The target is a ribonuclease P protein component from Candidatus Woesebacteria.

Target sequence: MFARKFSIPRKEFTPIKKEGKLVQNNSFGALIRKREMLGNPRFSVVISNKVMKLSTHRNRIRRSFRDTLRRNWKKVDDGLDMIFLVKPGIEKLPVSEIMKEIEVFIDEKAYQKTSTKS

Starting nanobody, numbered sequentially along the chain: QVQLVETGGGSVQAGDSLTLSCAASERIDFVYSMGWYRQVPGKEREPVAALEIYGGDTNYADSVEGRFTISRDNAKNTMYLRMSSLKPEDTAVYYCAADLFDRNLRDPAYWGQGTQVTVSS

In silico complex, binder last:
């Protein structure tokens, strides 16, 4: 779980689903929406227990996202909301590979259309 | 962006069968549900059939249960609706739909363009 100021409120999930742009790699997808009001980027990770039945696996994946995003959030543009959608199979990767994929995704913001207007 | 494209619609007689197909433009292995809605002019879209992607569970509207079967082919990124024993009341535009978070397809994120099915008496 992310700290409250970096967490997306549940009521925002529907607007993000409608307005956001989807980008993906082999392990996960992300819905990305730029808010009108700037502020810290916000994150959420969605893992269904149908996608990943063992809670220990789900918790390990959530911690991998949380730890990587905590270390890298300053690279993410102000006002972005990112909902990560975890795919089956990610649990087969070592944590170091999962974290590297998240870092690469953050560094390669070319997948999103919410870059600065200027 | 994911685009859904329906095919297989057409005009048939009561009692006939049709199979609708829905192809996705990208891999959709992160969606939780897919399925079909239909719309008669002047009415709201109504759910017809839904498939939970990872659990395989299916759900059907009462009016079509026993006559329609939803399935998918993961290798071809395609979902199907096999419609048997068609009735004039099944005449509608059929929409393919998919959702990212809801296993029951109650608020779909993605919609196809629709395909017309017409069943004559």

All structures and effects on binding described here are computed estimates, and none has been tested by experiment.

## Design 1: Tyr110

The binder's Tyr110, in CDR3, only grazes the target's Leu22 and Leu31. What happens with leucine in its place?

Prediction: Affinity decreases, and no reliable complex emerges. Such light contacts hardly explain the loss; the ring may support the binder's own loop.

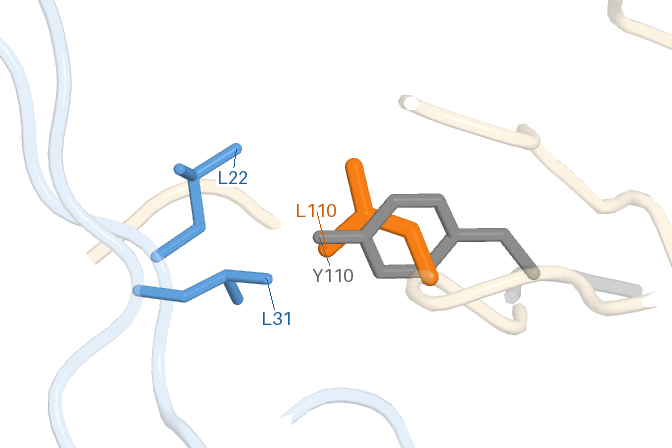
Leucine (orange) in place of Tyr110 (gray), near target Leu22 and Leu31 (blue). Dashes in these pictures mark polar contacts in a single prediction; a bond that most other predictions lack is treated as absent in the text.

## Design 2: Tyr54 and Asp107

The starting design remains the reference, the best so far. Its Tyr54, in CDR2, lies against target Lys50, Val51 and Pro88, while Asp107, in CDR3, makes a salt bridge and a backbone hydrogen bond to target Lys17. What about phenylalanine in place of Tyr54 and tyrosine in place of Asp107?

Prediction: The pair is deleterious, and the binder's placement is uncertain. Losing the charge opposite Lys17 is a plausible cause, though the substitutions cannot be separated.

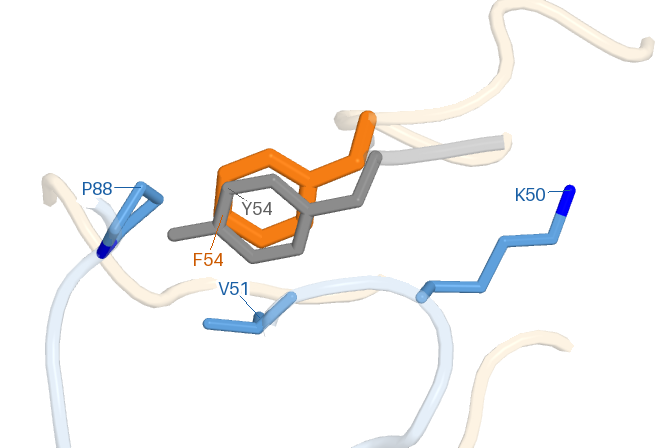
Phenylalanine in place of Tyr54, with target Lys50, Val51 and Pro88.

## Design 3: Phe30

Phe30, in CDR1, rests on the target's Leu22, Gln24, Leu85 and Lys87. How does aspartate fare there?

Prediction: The design binds far more weakly, with no dependable orientation. Despite the nearby lysine, burying a charge against the leucines is probably costly.

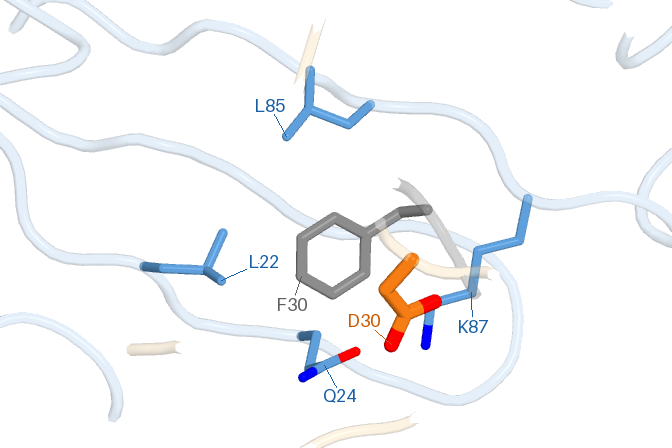
Aspartate in place of Phe30, overlaid on the reference pose with target Leu22, Gln24, Leu85 and Lys87.

## Design 4: Leu100

Leu100, in CDR3, sits against Leu31 and Leu85 on the target's strands. What does lysine do in its place?

Prediction: A loss, with the docking unresolved. A positive charge likely suits neither this hydrophobic patch nor the lysine-rich surface around it.

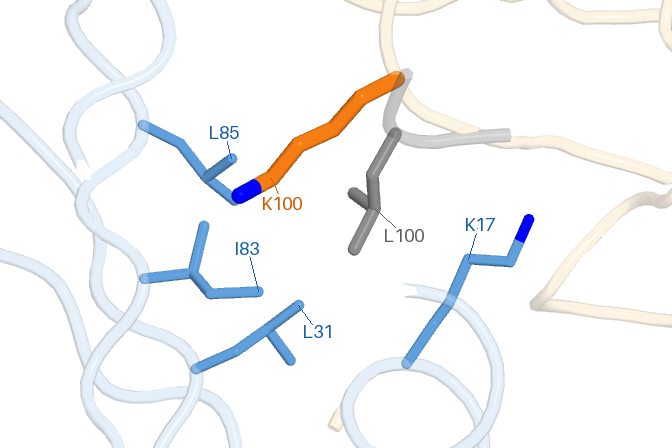
Lysine in place of Leu100, overlaid on the reference pose with target Lys17, Leu31, Ile83 and Leu85.

## Design 5: Ile28 and Arg103

Ile28, in CDR1, makes no lasting contact, and Arg103, in CDR3, brushes target Asn49 and Lys50. Do threonine in place of Ile28 and proline in place of Arg103 matter?

Prediction: Binding weakens. Neither new residue engages the target, but the binder's Arg27 loses its backbone hydrogen bond to target Gln24, perhaps because CDR1 shifts.

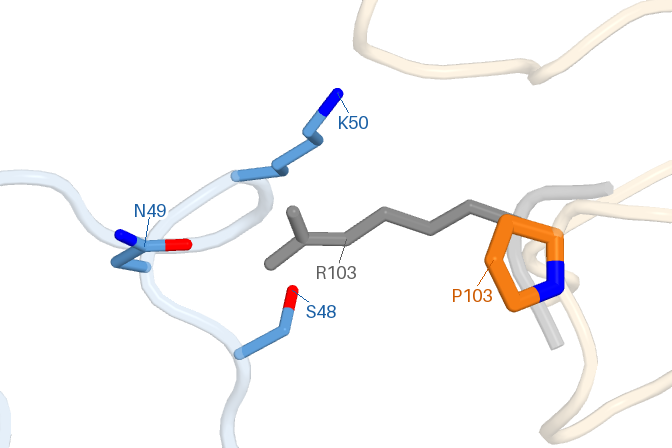
Proline in place of Arg103, near target Ser48, Asn49 and Lys50.

## Design 6: Tyr54

What if aspartate takes the place of Tyr54, the ring against target Lys50, Val51 and Pro88?

Prediction: The substitution is neutral, and the reference stands. Asp54 still touches Lys50 and hydrogen-bonds to target Ser48. That bond may offset the lost contacts with Val51 and Pro88 and losses elsewhere, including the salt bridge from the binder's Asp29 to Lys87.

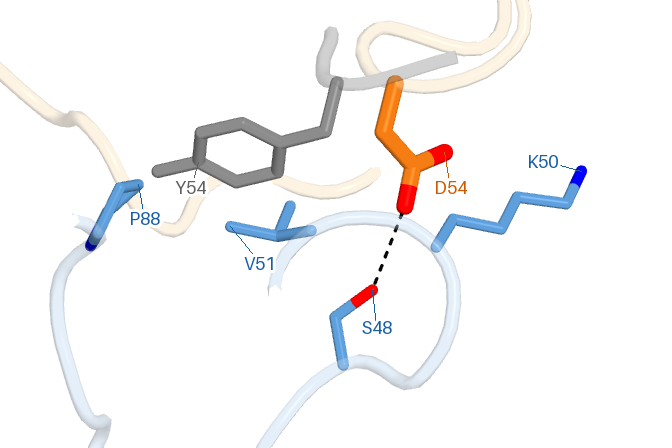
Aspartate in place of Tyr54, with target Ser48, Lys50, Val51 and Pro88.

## Design 7: Asp29, Phe30 and Leu100

Asp29, in CDR1, forms a salt bridge with target Lys87, while Phe30 and Leu100 cover the target's leucine patch. What follows from glycine in place of both Asp29 and Leu100, with leucine in place of Phe30?

Prediction: Affinity falls sharply, and no clear binding mode remains. The glycines remove a charge partner and hydrophobic bulk, and may also loosen both loops.

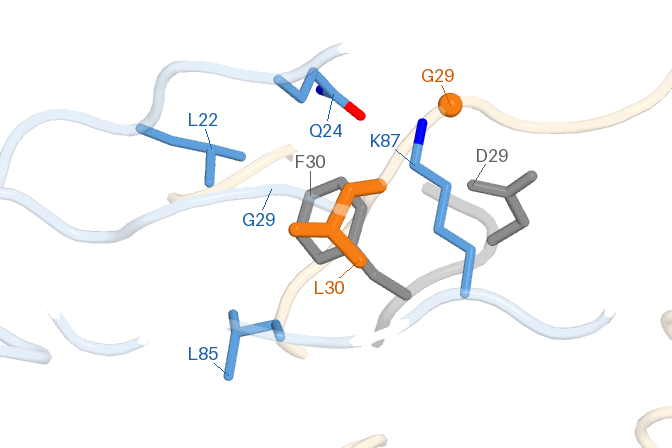
Leucine in place of Phe30 and glycine in place of Asp29, with target Leu22, Gln24, Leu85 and Lys87.

## Design 8: Tyr54, Leu100 and Asp107

These residues meet the target around Val51, Leu31 and Lys17, respectively. How does the binder respond to leucine in place of Tyr54 and Asp107, and isoleucine in place of Leu100?

Prediction: A large loss, with an unsettled interface. Leucine cannot pair with Lys17's charge, although altered fit at the other positions could contribute.

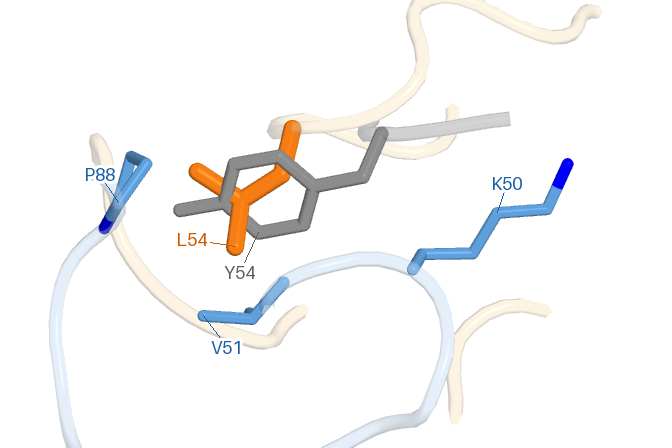
Leucine in place of Tyr54, with target Lys50, Val51 and Pro88.

## Design 9: Asp99

Asp99, in CDR3, also makes a salt bridge to Lys17, on a target helix. What is the effect of valine in its place?

Prediction: It is strongly deleterious, leaving no trustworthy complex. As the only substitution, it suggests that Asp99 is important even with Asp107 present.

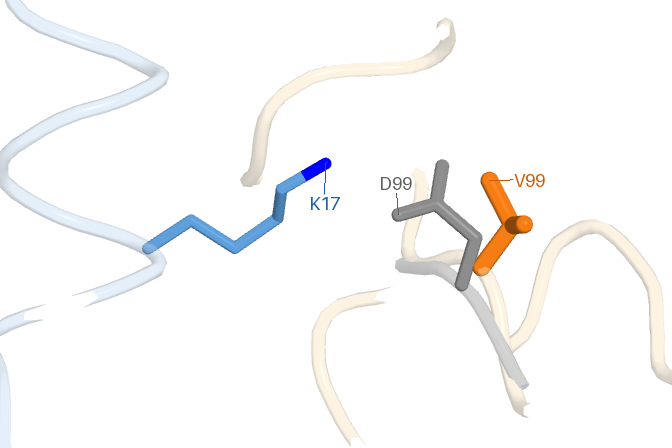
Valine in place of Asp99, overlaid on the reference pose with target Lys17.

## Design 10: Phe30 and Tyr54

Phe30 covers target Leu22 and Leu85, and Tyr54 meets the loop bearing Lys50 and Val51. What about valine in place of Phe30 and histidine in place of Tyr54?

Prediction: The design binds more tightly and becomes the reference. Val30 keeps the phenylalanine's partners, while His54 touches Val51 and Pro88 but leaves Lys50. A compact hydrophobic residue may fit position 30 better, though neither substitution is tried alone.

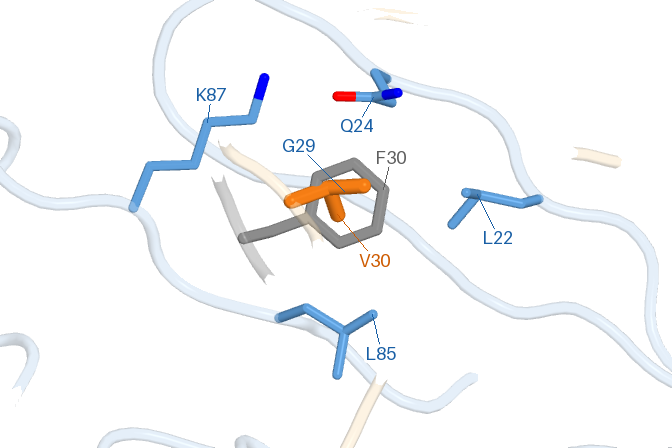
Valine in place of Phe30, with target Leu22, Gln24, Leu85 and Lys87.

## Design 11: Tyr32 and Tyr110

Tyr32, in CDR1, contacts target Val46, Ser48 and Val51 and hydrogen-bonds to Ser48's backbone; Tyr110 skims Leu22 and Leu31. What happens with aspartate in place of Tyr32 and lysine in place of Tyr110?

Prediction: Affinity drops steeply. Neither new residue holds a contact. Aspartate may be too short to reach Ser48, and the loss of Tyr110 probably adds to the cost.

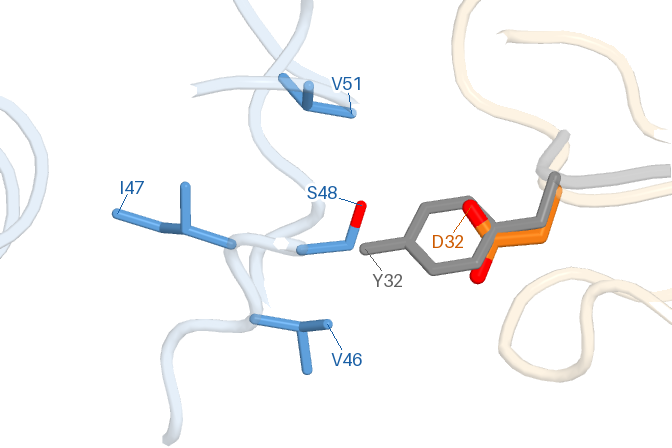
Aspartate in place of Tyr32, with target Val46, Ser48 and Val51.

## Design 12: Arg27 and Asp107

Arg27, in CDR1, hydrogen-bonds to target Gln24 and Asn26 but lies near the like-charged Lys87; Asp107 pairs with Lys17. How do tyrosine in place of Arg27 and leucine in place of Asp107 fare?

Prediction: Binding is much weaker, and its geometry is in doubt. Any relief from repulsion seems outweighed by the polar contacts given up.

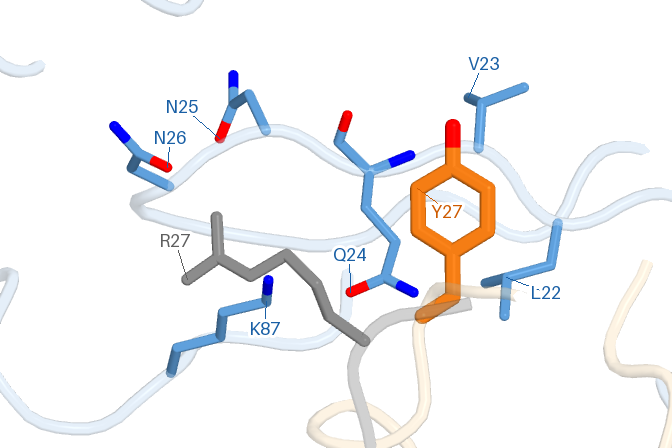
Tyrosine in place of Arg27, overlaid on the reference pose with target Gln24, Asn26 and Lys87.

## Design 13: Phe101

Phe101, in CDR3, nestles among target Lys17, Leu31, Val46, Ile83 and Leu85. What does lysine do here?

Prediction: A large loss, without a credible docked structure. The ring probably anchors the loop in a hydrophobic hollow, where a charge would lack a partner and face Lys17.

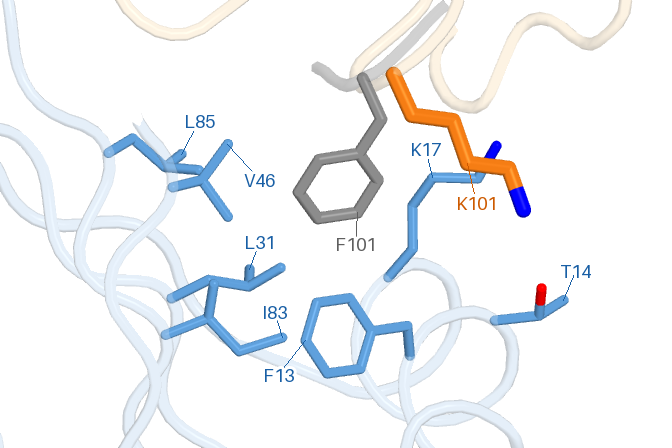
Lysine in place of Phe101, overlaid on the reference pose with target Lys17, Leu31, Val46, Ile83 and Leu85.

## Design 14: Asp29, Tyr32 and Leu100

Asp29 pairs with target Lys87, Tyr32 bonds to Ser48, and Leu100 touches Leu31 and Leu85. What comes of asparagine in place of Asp29, lysine in place of Tyr32 and phenylalanine in place of Leu100?

Prediction: The combination is highly deleterious, and the binder cannot be placed reliably. Asparagine forfeits the salt bridge, which may contribute, but the result does not judge each substitution individually.

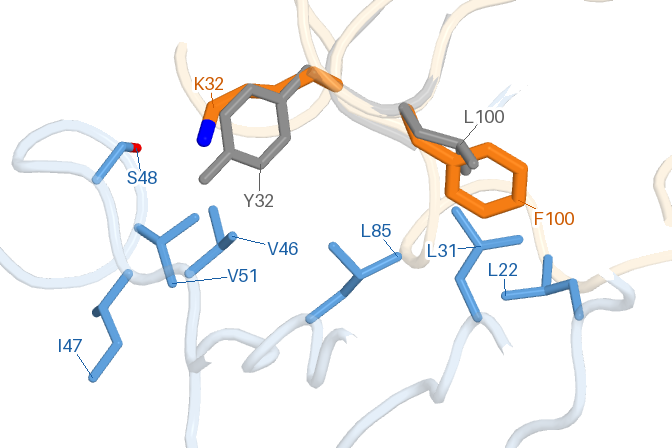
Lysine in place of Tyr32 and phenylalanine in place of Leu100, overlaid on the reference pose with target Leu31, Val46, Ser48 and Leu85.

## Design 15: Tyr32, His54 and Arg103

Tyr32 sits by target Val46 and Ser48, His54 touches Val51 and Pro88, and Arg103 lies near Lys50. What about lysine in place of Tyr32, tyrosine in place of His54 and proline in place of Arg103?

Prediction: Affinity increases, making this the reference. Lys32 hydrogen-bonds to Ser48, and the restored Tyr54 regains Lys50. Pro103 makes no steady contact but removes a positive charge beside Lys50. Any of these could help, and proline also featured in the losing Design 5.

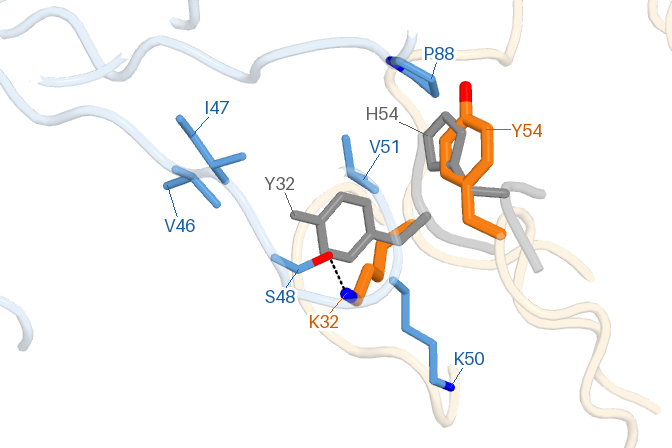
Tyrosine in place of His54 and lysine in place of Tyr32, with target Ser48, Lys50, Val51 and Pro88.

## Design 16: Arg27 and Tyr54

Arg27 bonds to target Gln24 and Asn26, and Tyr54 spans Lys50, Val51 and Pro88. How does the design do with tyrosine in place of Arg27 and isoleucine in place of Tyr54?

Prediction: It binds far more weakly. Tyr27 merely brushes Gln24, Ile54 misses Pro88, and the binder's Asp107 loses its salt bridge to Lys17. Both designs with Tyr27 fare badly, hinting that the arginine's hydrogen bonds matter.

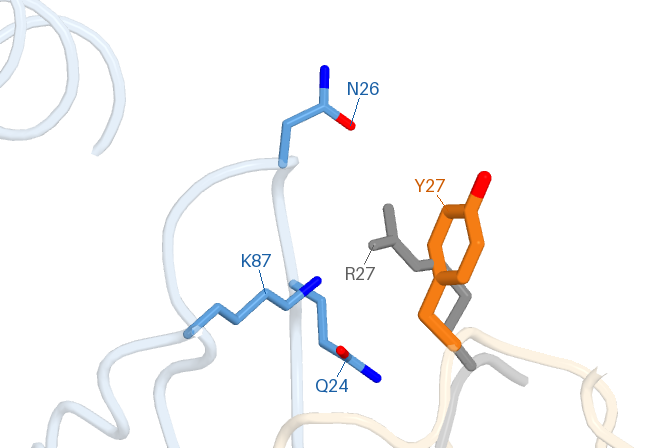
Tyrosine in place of Arg27, with target Gln24, Asn26 and Lys87.

## Design 17: Leu100

Leu100 rests on target Leu31 and Leu85. What does phenylalanine in its place do on its own?

Prediction: It is beneficial and is carried into the reference. Phe100 keeps both contacts and reaches target Leu22, apparently covering more of the hydrophobic patch, while the binder's Phe101 gives up Leu31 and Leu85. The loss in Design 14 therefore likely arose from the accompanying substitutions or the different background.

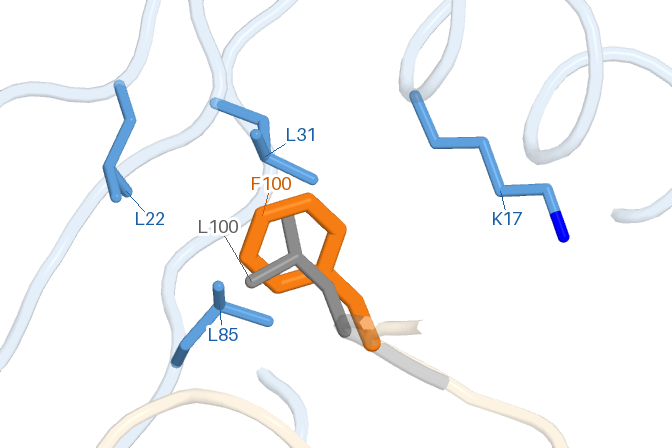
Phenylalanine in place of Leu100, with target Lys17, Leu22, Leu31 and Leu85.

## Design 18: Val30 and Tyr110

Val30 contacts target Leu22, Gln24, Leu85 and Lys87, and Tyr110 lightly touches Leu22 and Leu31. What about asparagine in place of Val30 and tryptophan in place of Tyr110?

Prediction: Affinity decreases. Asn30 hydrogen-bonds to Leu85's backbone but leaves Leu22 and Gln24. Trp110 settles against Leu22, which the binder's Phe100 no longer reaches. The new contacts seem not to repay the hydrophobic fit they displace.

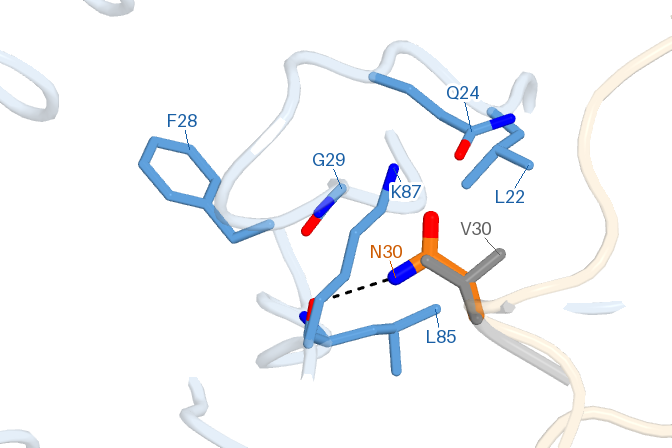
Asparagine in place of Val30, with target Leu22, Gln24, Leu85 and Lys87.

## Design 19: Asp29

Asp29 lies against target Lys87 and forms a salt bridge with it. What happens with serine in its place?

Prediction: Binding is weaker. Ser29 still touches Lys87 but cannot pair with its charge, and the binder's Gln1 loses its hold on target Leu22. The acid probably helps, although Design 6 lost this bridge without a net cost.

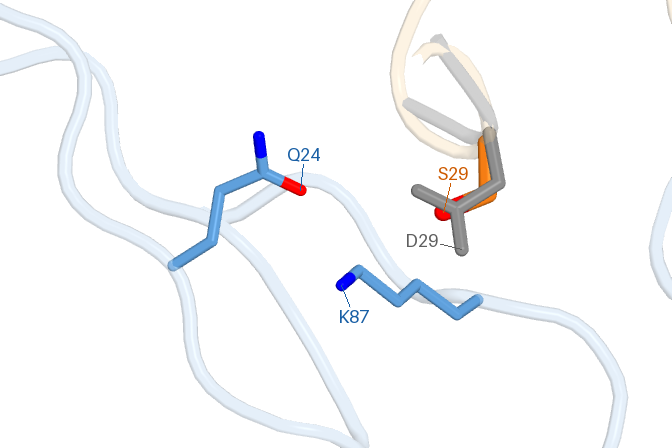
Serine in place of Asp29, with target Gln24 and Lys87.

## What the target wants

Design 17 is the best overall, with a confidently modeled interface and much tighter predicted binding than the start. It carries valine in place of Phe30, lysine in place of Tyr32, phenylalanine in place of Leu100 and proline in place of Arg103.

Final sequence: QVQLVETGGGSVQAGDSLTLSCAASERIDVVKSMGWYRQVPGKEREPVAALEIYGGDTNYADSVEGRFTISRDNAKNTMYLRMSSLKPEDTAVYYCAADFFDPNLRDPAYWGQGTQVTVSS

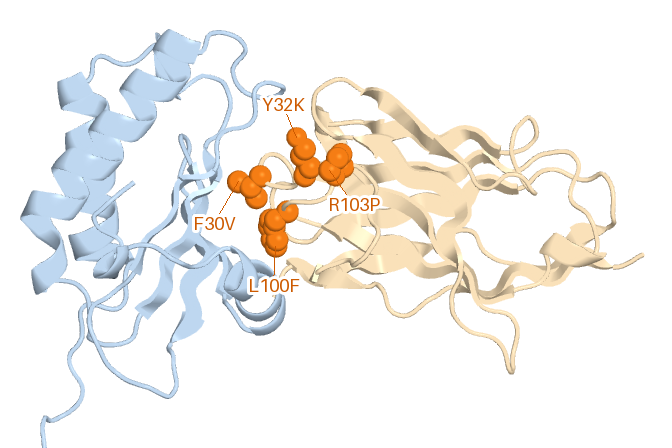
The final complex, with the target pale blue, the binder pale orange and side chains that differ from the start as orange spheres.

The predictions favor a hydrophobic center: the binder's Val30 and Phe100 over the target's patch of Leu22, Leu31 and Leu85, with Phe101 against target Phe13, Lys17 and Ile83. Around it, they favor acids facing the target's lysines: Asp99 at Lys17, Asp29 at Lys87 and, on evidence from combined substitutions only, Asp107 by Lys17 and Lys18.

They also support keeping the binder's Arg27 for its hydrogen bonds to target Gln24 through Asn26, and Tyr110 despite its slight contact. Position 54 is more tolerant, accepting tyrosine, histidine or aspartate, while the separate contributions of Lys32 and Pro103 remain unresolved. The clearest things to avoid are charges at binder positions 30, 100 and 101, and uncharged replacements for Asp29 or Asp99.